The target is an exonuclease domain-containing protein from unclassified Verrucomicrobiota.

Target sequence: MDFTAIDFETANCARGSICAVGLVRVENGKTVATLNTLVDPRADFDRRCMSVHGITPDDVRGAPTFPEVWQKMRPFLYDNVVAHNAAFDMSCLHAALAEYRPPDAGEFDYICTLSISRRLRGRGGNRLDELARALGIGGFRHHDAYEDAAVCAEIFKIFETRTNVNAFKKRFFPPF

Starting minibinder sequence: QKLTRAEKIKDREEAFIVRQKALNEILPIHNKLNDEDKKKFYKLKAEWVLLFEKADLEENKKLAKEQVKEIKAKF

A model of the two together, with the target as the first chain:
Amino acid sequence: MDFTAIDFETANCARGSICAVGLVRVENGKTVATLNTLVDPRADFDRRCMSVHGITPDDVRGAPTFPEVWQKMRPFLYDNVVAHNAAFDMSCLHAALAEYRPPDAGEFDYICTLSISRRLRGRGGNRLDELARALGIGGFRHHDAYEDAAVCAEIFKIFETRTNVNAFKKRFFPPF
Amino acid sequence: QKLTRAEKIKDREEAFIVRQKALNEILPIHNKLNDEDKKKFYKLKAEWVLLFEKADLEENKKLAKEQVKEIKAKF
Repeated sequence: MDFTAIDFETANCARGSICAVGLVRVENGKTVATLNTLVDPRADFDRRCMSVHGITPDDVRGAPTFPEVWQKMRPFLYDNVVAHNAAFDMSCLHAALAEYRPPDAGEFDYICTLSISRRLRGRGGNRLDELARALGIGGFRHHDAYEDAAVCAEIFKIFETRTNVNAFKKRFFPPF
Repeated sequence: QKLTRAEKIKDREEAFIVRQKALNEILPIHNKLNDEDKKKFYKLKAEWVLLFEKADLEENKKLAKEQVKEIKAKF
């Protein structure tokens, strides 16, 4: 199917504190568009978050803010959105949209690759890096939003050949 | 030509405003579309996003006007 894989990194425990966006649009099994950008969250950074993804306040100084990034993302958020542990990414988007309130926010379907992996493989070994390794997908730096989105897209293409991924669809509703 | 960091940020902020104005012109069209035509609308807008990503401020101004014109003609 056609889909858009996404991944967010956050600056702190607030779900709207998006500081990096990775996006990969796949049509007819081919990557046709990508987005790889830092985001200035206009918020403090937790040491724990920085230890995970390596993004610092200095890195995001002068980066686009969420409103600017949303203009680039919005057209790709149709048909199906895919994320690993999608509940996290949907909560981040929901919180960021609640603050920005763009006039073009809308509903879309999404699918969580973690949910599929748990169904197919059981409870263990389902983190993105573990799953990529098990499926023979190598050569990426985990906790980079773009690389994680790209790996998620490759995993989803494999899952499409192994199960009915449409059975895992959920619907995102904007906060307004 | 090489822009300062502040000039790049200012240009990016102005490009956002330009694209936001274009969105406001086409949004009433979008809001009246059925689900099938909304899909076509976003597929077309996605092609325009790819052009905007590669364009400087002056080209963004031109592309925003062209986007509005194309969407009004197609829908």

Every structure and outcome here is a prediction, and nothing comes from a binding measurement.

## Mutant 1

Problem: What do D35K and E47R, two charge reversals in the binder's second helix, do to the starting design?

Solution: The modelled interface improves, and this mutant becomes the parent sequence. Neither original residue holds a steady target contact, nor does R47, while K35 sits near the like charge of target R171. Binder K43 gains a contact with target Y78, but the mutated residues' own contacts don't explain the improvement.

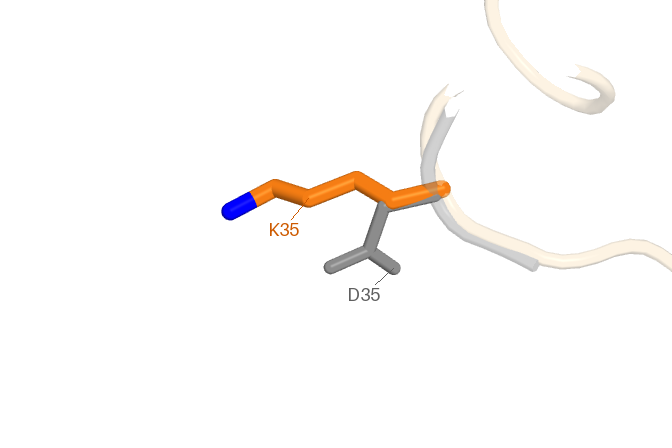
D35K, with the old side chain gray and the new one orange; target residues, blue in close-ups, are too distant to appear here. Only one of the repeated predictions is pictured each time, with dashes for its possible hydrogen bonds; the discussion ignores those that don't recur across predictions.

## Mutant 2

Problem: How does the binder fare with R12Y and R19Y in its first helix?

Solution: The calculation strongly disfavors the pair and cannot place the binder reliably. In the parent sequence, R12 hydrogen-bonds to the target's G62 backbone, rests against target P64 and forms a salt bridge with target E68. Binder R19 hydrogen-bonds to target Q71. Tyrosine lacks arginine's charge and flexibility, so it probably cannot maintain this network.

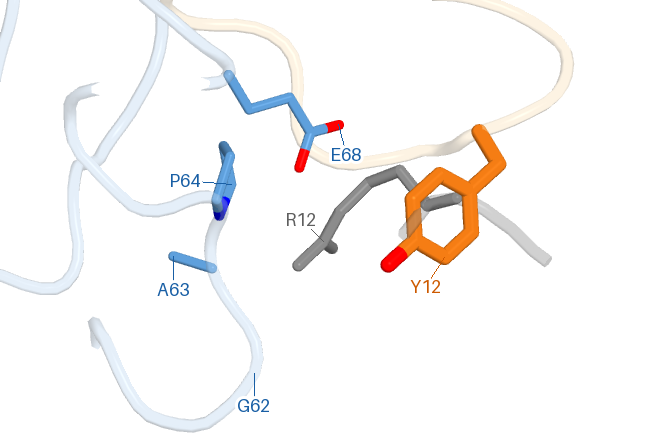
R12Y overlaid on the parent's pose, with target G62, A63, P64 and E68.

## Mutant 3

Problem: What follows from A6E and K21E in the first helix, plus W48Y in the second?

Solution: The combination is computed to be favorable, and all three mutations join the parent sequence. None of these positions engages the target steadily before or after, so the contacts leave the gain unexplained.

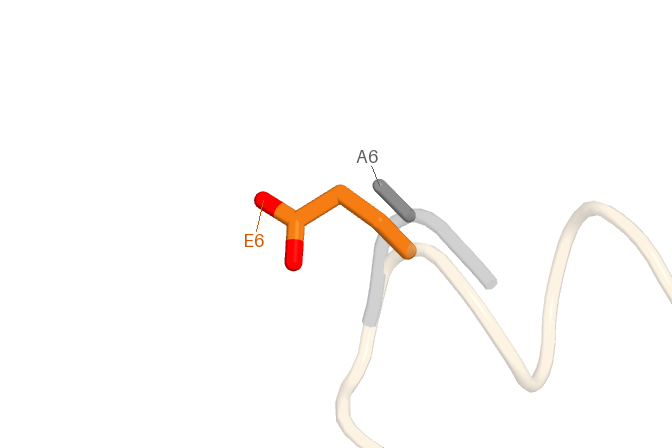
A6E, with no target residue near enough to draw.

## Mutant 4

Problem: What is the effect of two conservative mutations, R12K and Y42F?

Solution: They are predicted to impair binding severely, leaving no trustworthy pose. Lysine keeps the charge facing target E68 but offers fewer hydrogen-bonding options than arginine. Binder Y42 lies against target R74, P75 and Y78 and hydrogen-bonds to that arginine; phenylalanine keeps the ring but drops the hydroxyl. Either loss could be responsible.

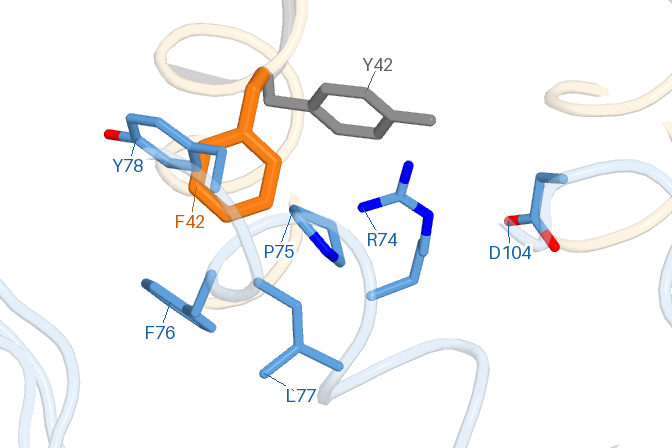
Y42F overlaid on the parent's pose, with target R74, P75, F76, L77, Y78 and D104.

## Mutant 5

Problem: How do N24E, L27I and E53R compare with the parent sequence?

Solution: The modelled interface deteriorates sharply, and the binder's placement becomes uncertain. In the parent, N24 grazes target P103, L27 covers target P103 and D104, and E53 forms a salt bridge with target K72. E53R would turn that attraction into repulsion, a plausible cause, though the other mutations may contribute.

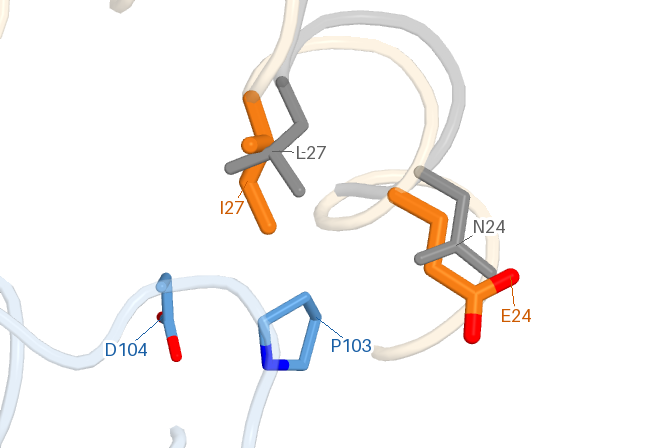
L27I and N24E overlaid on the parent's pose, beside target P103 and D104.

## Mutant 6

Problem: What happens when K35F and L50Y add aromatic rings to the second helix?

Solution: Predicted binding is essentially unchanged, so the parent sequence stays. Binder position 35 trades its proximity to target R171 for contact with target D79, which binder K39 stops packing against. Y50 loses leucine's contact with target A33. The gains and losses may cancel.

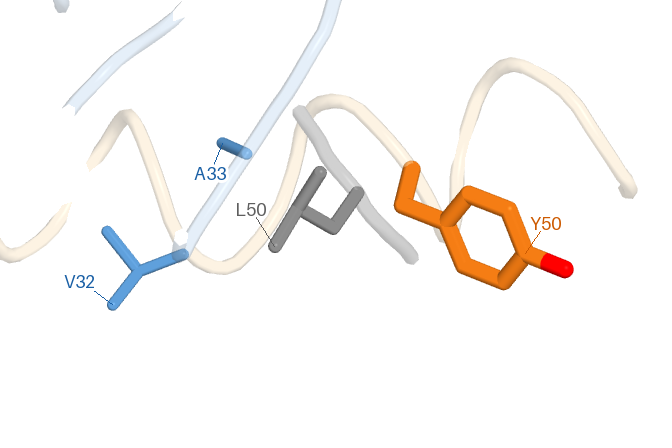
L50Y beside target V32 and A33.

## Mutant 7

Problem: Where do R5P, L27F and K45E take the design?

Solution: This mutant is disfavored by the calculation. Proline loses the hydrogen bond from binder R5 to the target's R61 backbone. F27 still meets target P103 and D104, and E45 still meets target P75, while binder L23 moves from target D104 to Q71. The missing hydrogen bond is a reasonable suspect, but it is not tested alone.

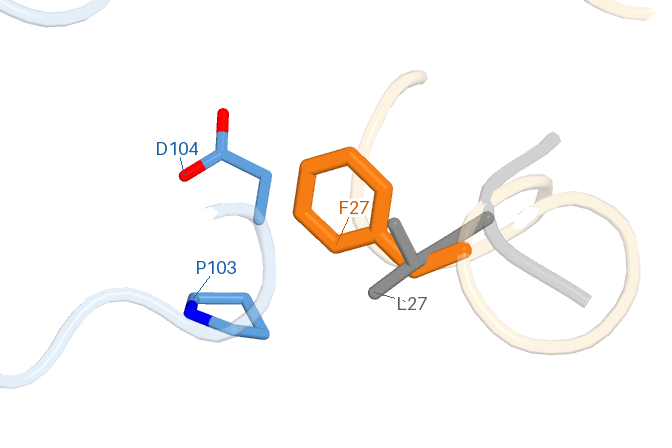
L27F beside target P103 and D104.

## Mutant 8

Problem: What comes of three tyrosines in the first helix, F16Y, R19Y and Q20Y?

Solution: They are computed to be highly unfavorable, with no dependable pose. All three original residues hydrogen-bond to target Q71, F16 through its backbone, and F16 also nestles against target P67 and E68. Three bulky rings may be too crowded around one glutamine.

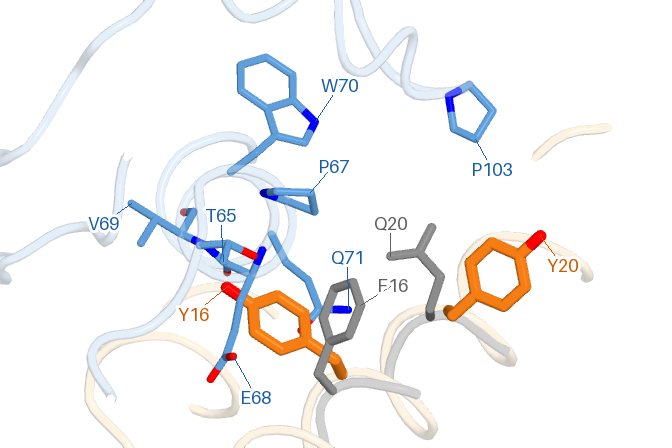
F16Y and Q20Y overlaid on the parent's pose, with target residues including P67, E68, Q71 and P103.

## Mutant 9

Problem: How does the model respond to R12K, L50Q and E53S?

Solution: The modelled interface deteriorates greatly, and no convincing pose emerges. Lysine may fit target G62 and E68 less well than arginine, glutamine replaces a hydrophobic partner for target A33, and serine cannot form the salt bridge with target K72. Their separate costs are unknown.

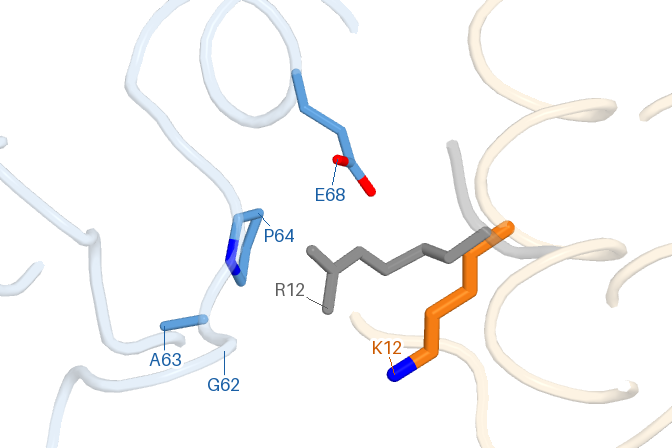
R12K overlaid on the parent's pose, with target G62, A63, P64 and E68.

## Mutant 10

Problem: What if F16Q removes one ring while K45Y adds another?

Solution: The pair is predicted to impair binding greatly. Of phenylalanine's target partners, P67, E68 and Q71, glutamine keeps only E68. Y45 retains the contact with target P75. Elsewhere, packing against target D79 and D104 is reduced, although binder R19 and K43 gain salt bridges to target E68 and E27, respectively. These apparently cannot make up for the lost packing.

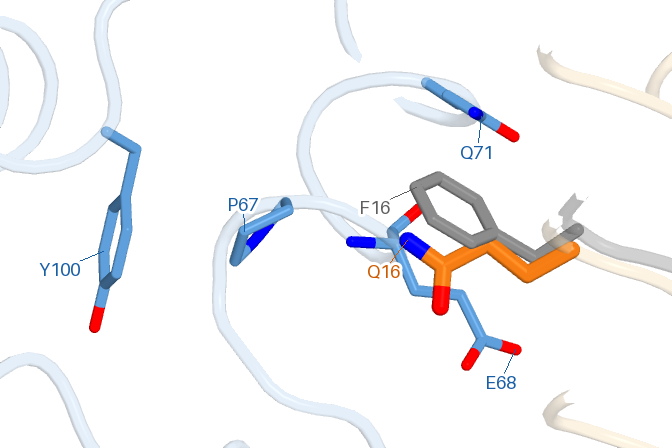
F16Q with target P67, E68, Q71 and Y100.

## Mutant 11

Problem: What do the hydrophobic mutations N24L and K45M do?

Solution: The calculation favors them, and both enter the parent sequence. L24 settles against target P103, which asparagine only brushes, and M45 takes over lysine's contact with target P75. Nonpolar side chains plausibly suit these proline rings, though neither mutation can be credited alone.

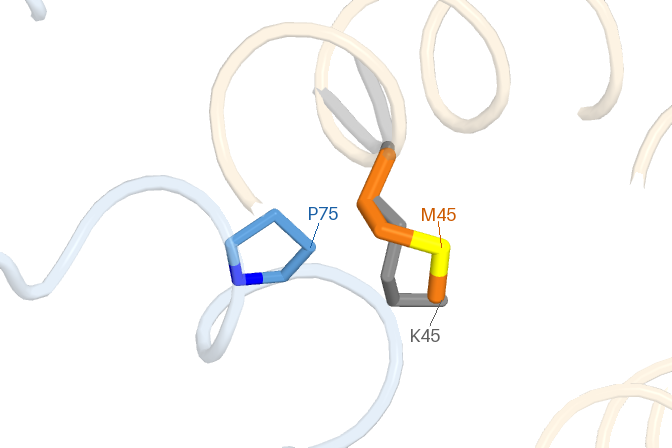
K45M beside target P75.

## Mutant 12

Problem: How does the new parent sequence respond to F16L and R19L?

Solution: The change is computed to be very unfavorable. Neither leucine holds a steady target contact, so both positions lose their hydrogen bonds to target Q71. The binder shifts, with I9 leaving target G62 and R12 losing its packing against target P64 and E68. The original pair appears to help anchor the first helix.

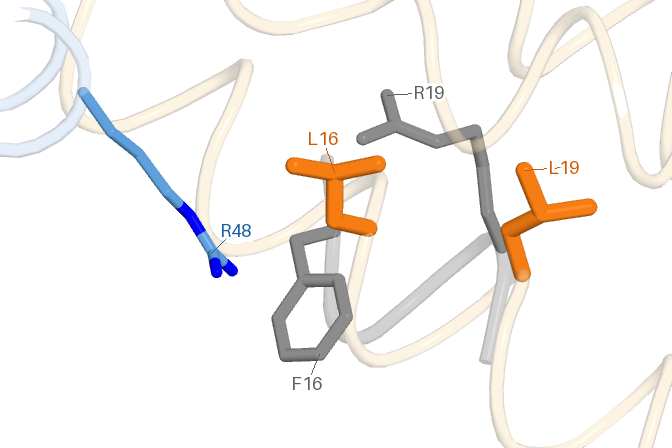
F16L and R19L, with the old binder overlaid on the new pose and target R48 drawn.

## Mutant 13

Problem: What is the result of F16Y together with M45H?

Solution: The modelled interface deteriorates. Y16 keeps phenylalanine's contacts and adds a hydrogen bond to target Y100, while H45 stays against target P75. Binder V49 loses contact with target F76, but the contacts give no clear explanation for the decline.

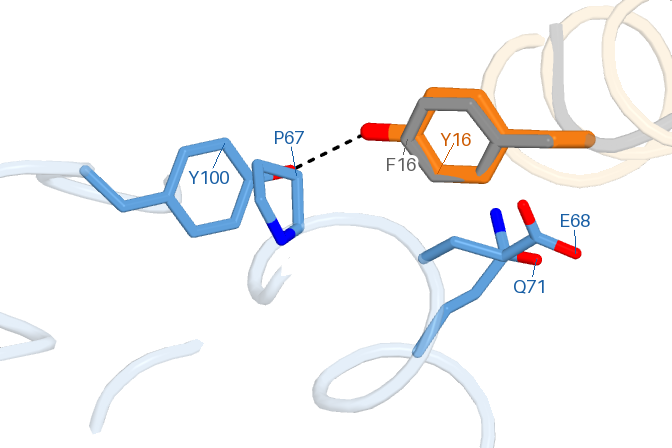
F16Y with target P67, E68, Q71 and Y100.

## Mutant 14

Problem: How do F16H and L23Y fare in the first helix?

Solution: They are predicted to impair binding. H16 touches target E68 and hydrogen-bonds to target Q71, but loses phenylalanine's contact with target P67. Y23 adds a hydrogen bond to leucine's existing partner, target D104, while binder L24 leaves target P103. Lost proline packing may outweigh the polar gains.

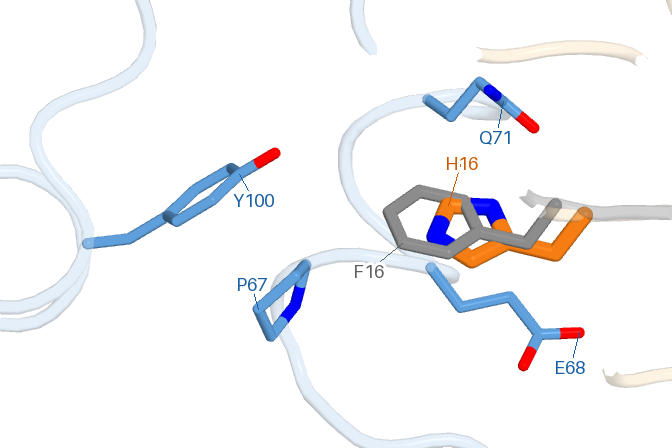
F16H with target P67, E68, Q71 and Y100.

## Mutant 15

Problem: What do K43A, A46V and L50K do in the second helix?

Solution: The calculation finds little difference, and the parent sequence is kept. V46 adds target P75 to alanine's contact with target F76. K50 stays against target A33 and gains a hydrogen bond to the target's V32 backbone. Perhaps offsetting this, A43 gives up faint contacts with target E27 and Y78, and binder V49 leaves target P75.

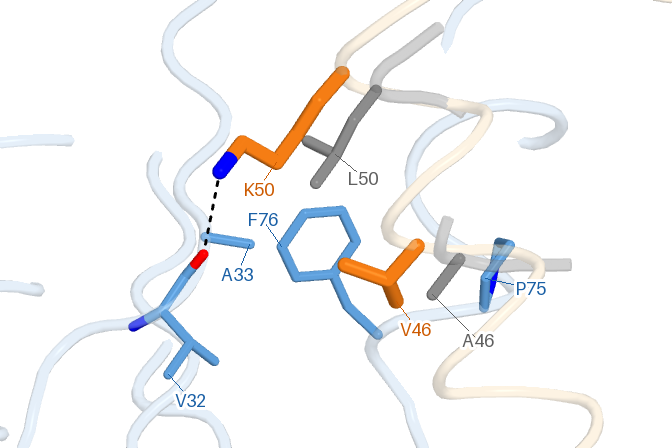
A46V and L50K with target V32, A33, P75 and F76.

## What this target wants

The best design is mutant 11, which carries A6E, K21E, N24L, D35K, K45M, E47R and W48Y. Its modelled interface is confident and greatly improved over the start.

Final sequence: QKLTREEKIKDREEAFIVRQEALLEILPIHNKLNKEDKKKFYKLMARYVLLFEKADLEENKKLAKEQVKEIKAKF

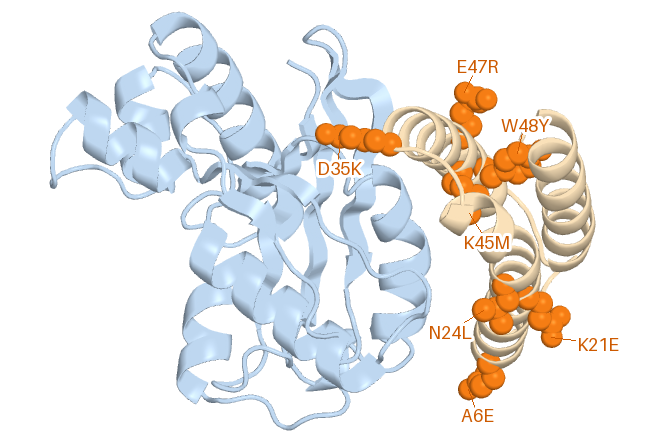
The final complex, with the target pale blue, the binder pale orange and side chains that differ from the start as orange spheres.

Because mutations always come in groups here, preferences at single positions are inferences. On the binder's first helix, the predictions favor arginines at 5 and 12, reaching the target backbone at R61 and G62, with R12 also pairing with target E68. They favor phenylalanine at 16 against target P67, E68 and Q71, supported by hydrogen bonds from binder R19 and Q20. Leucines at 23, 24 and 27 cover the target's P103–D104 loop.

On the second helix, they favor Y42 for its ring and hydrogen bond at target R74, and nonpolar M45, A46 and V49 over target P75 and F76. Binder K39 and E53 supply opposite charges for target D79 and K72. Binder positions 35, 43, 46 and 50 appear more tolerant.

The calculations disfavor every combination that replaces binder R12, F16, R19 or E53, even conservatively. They also suggest avoiding extra hydrogen bonds or salt bridges that come at the expense of existing packing.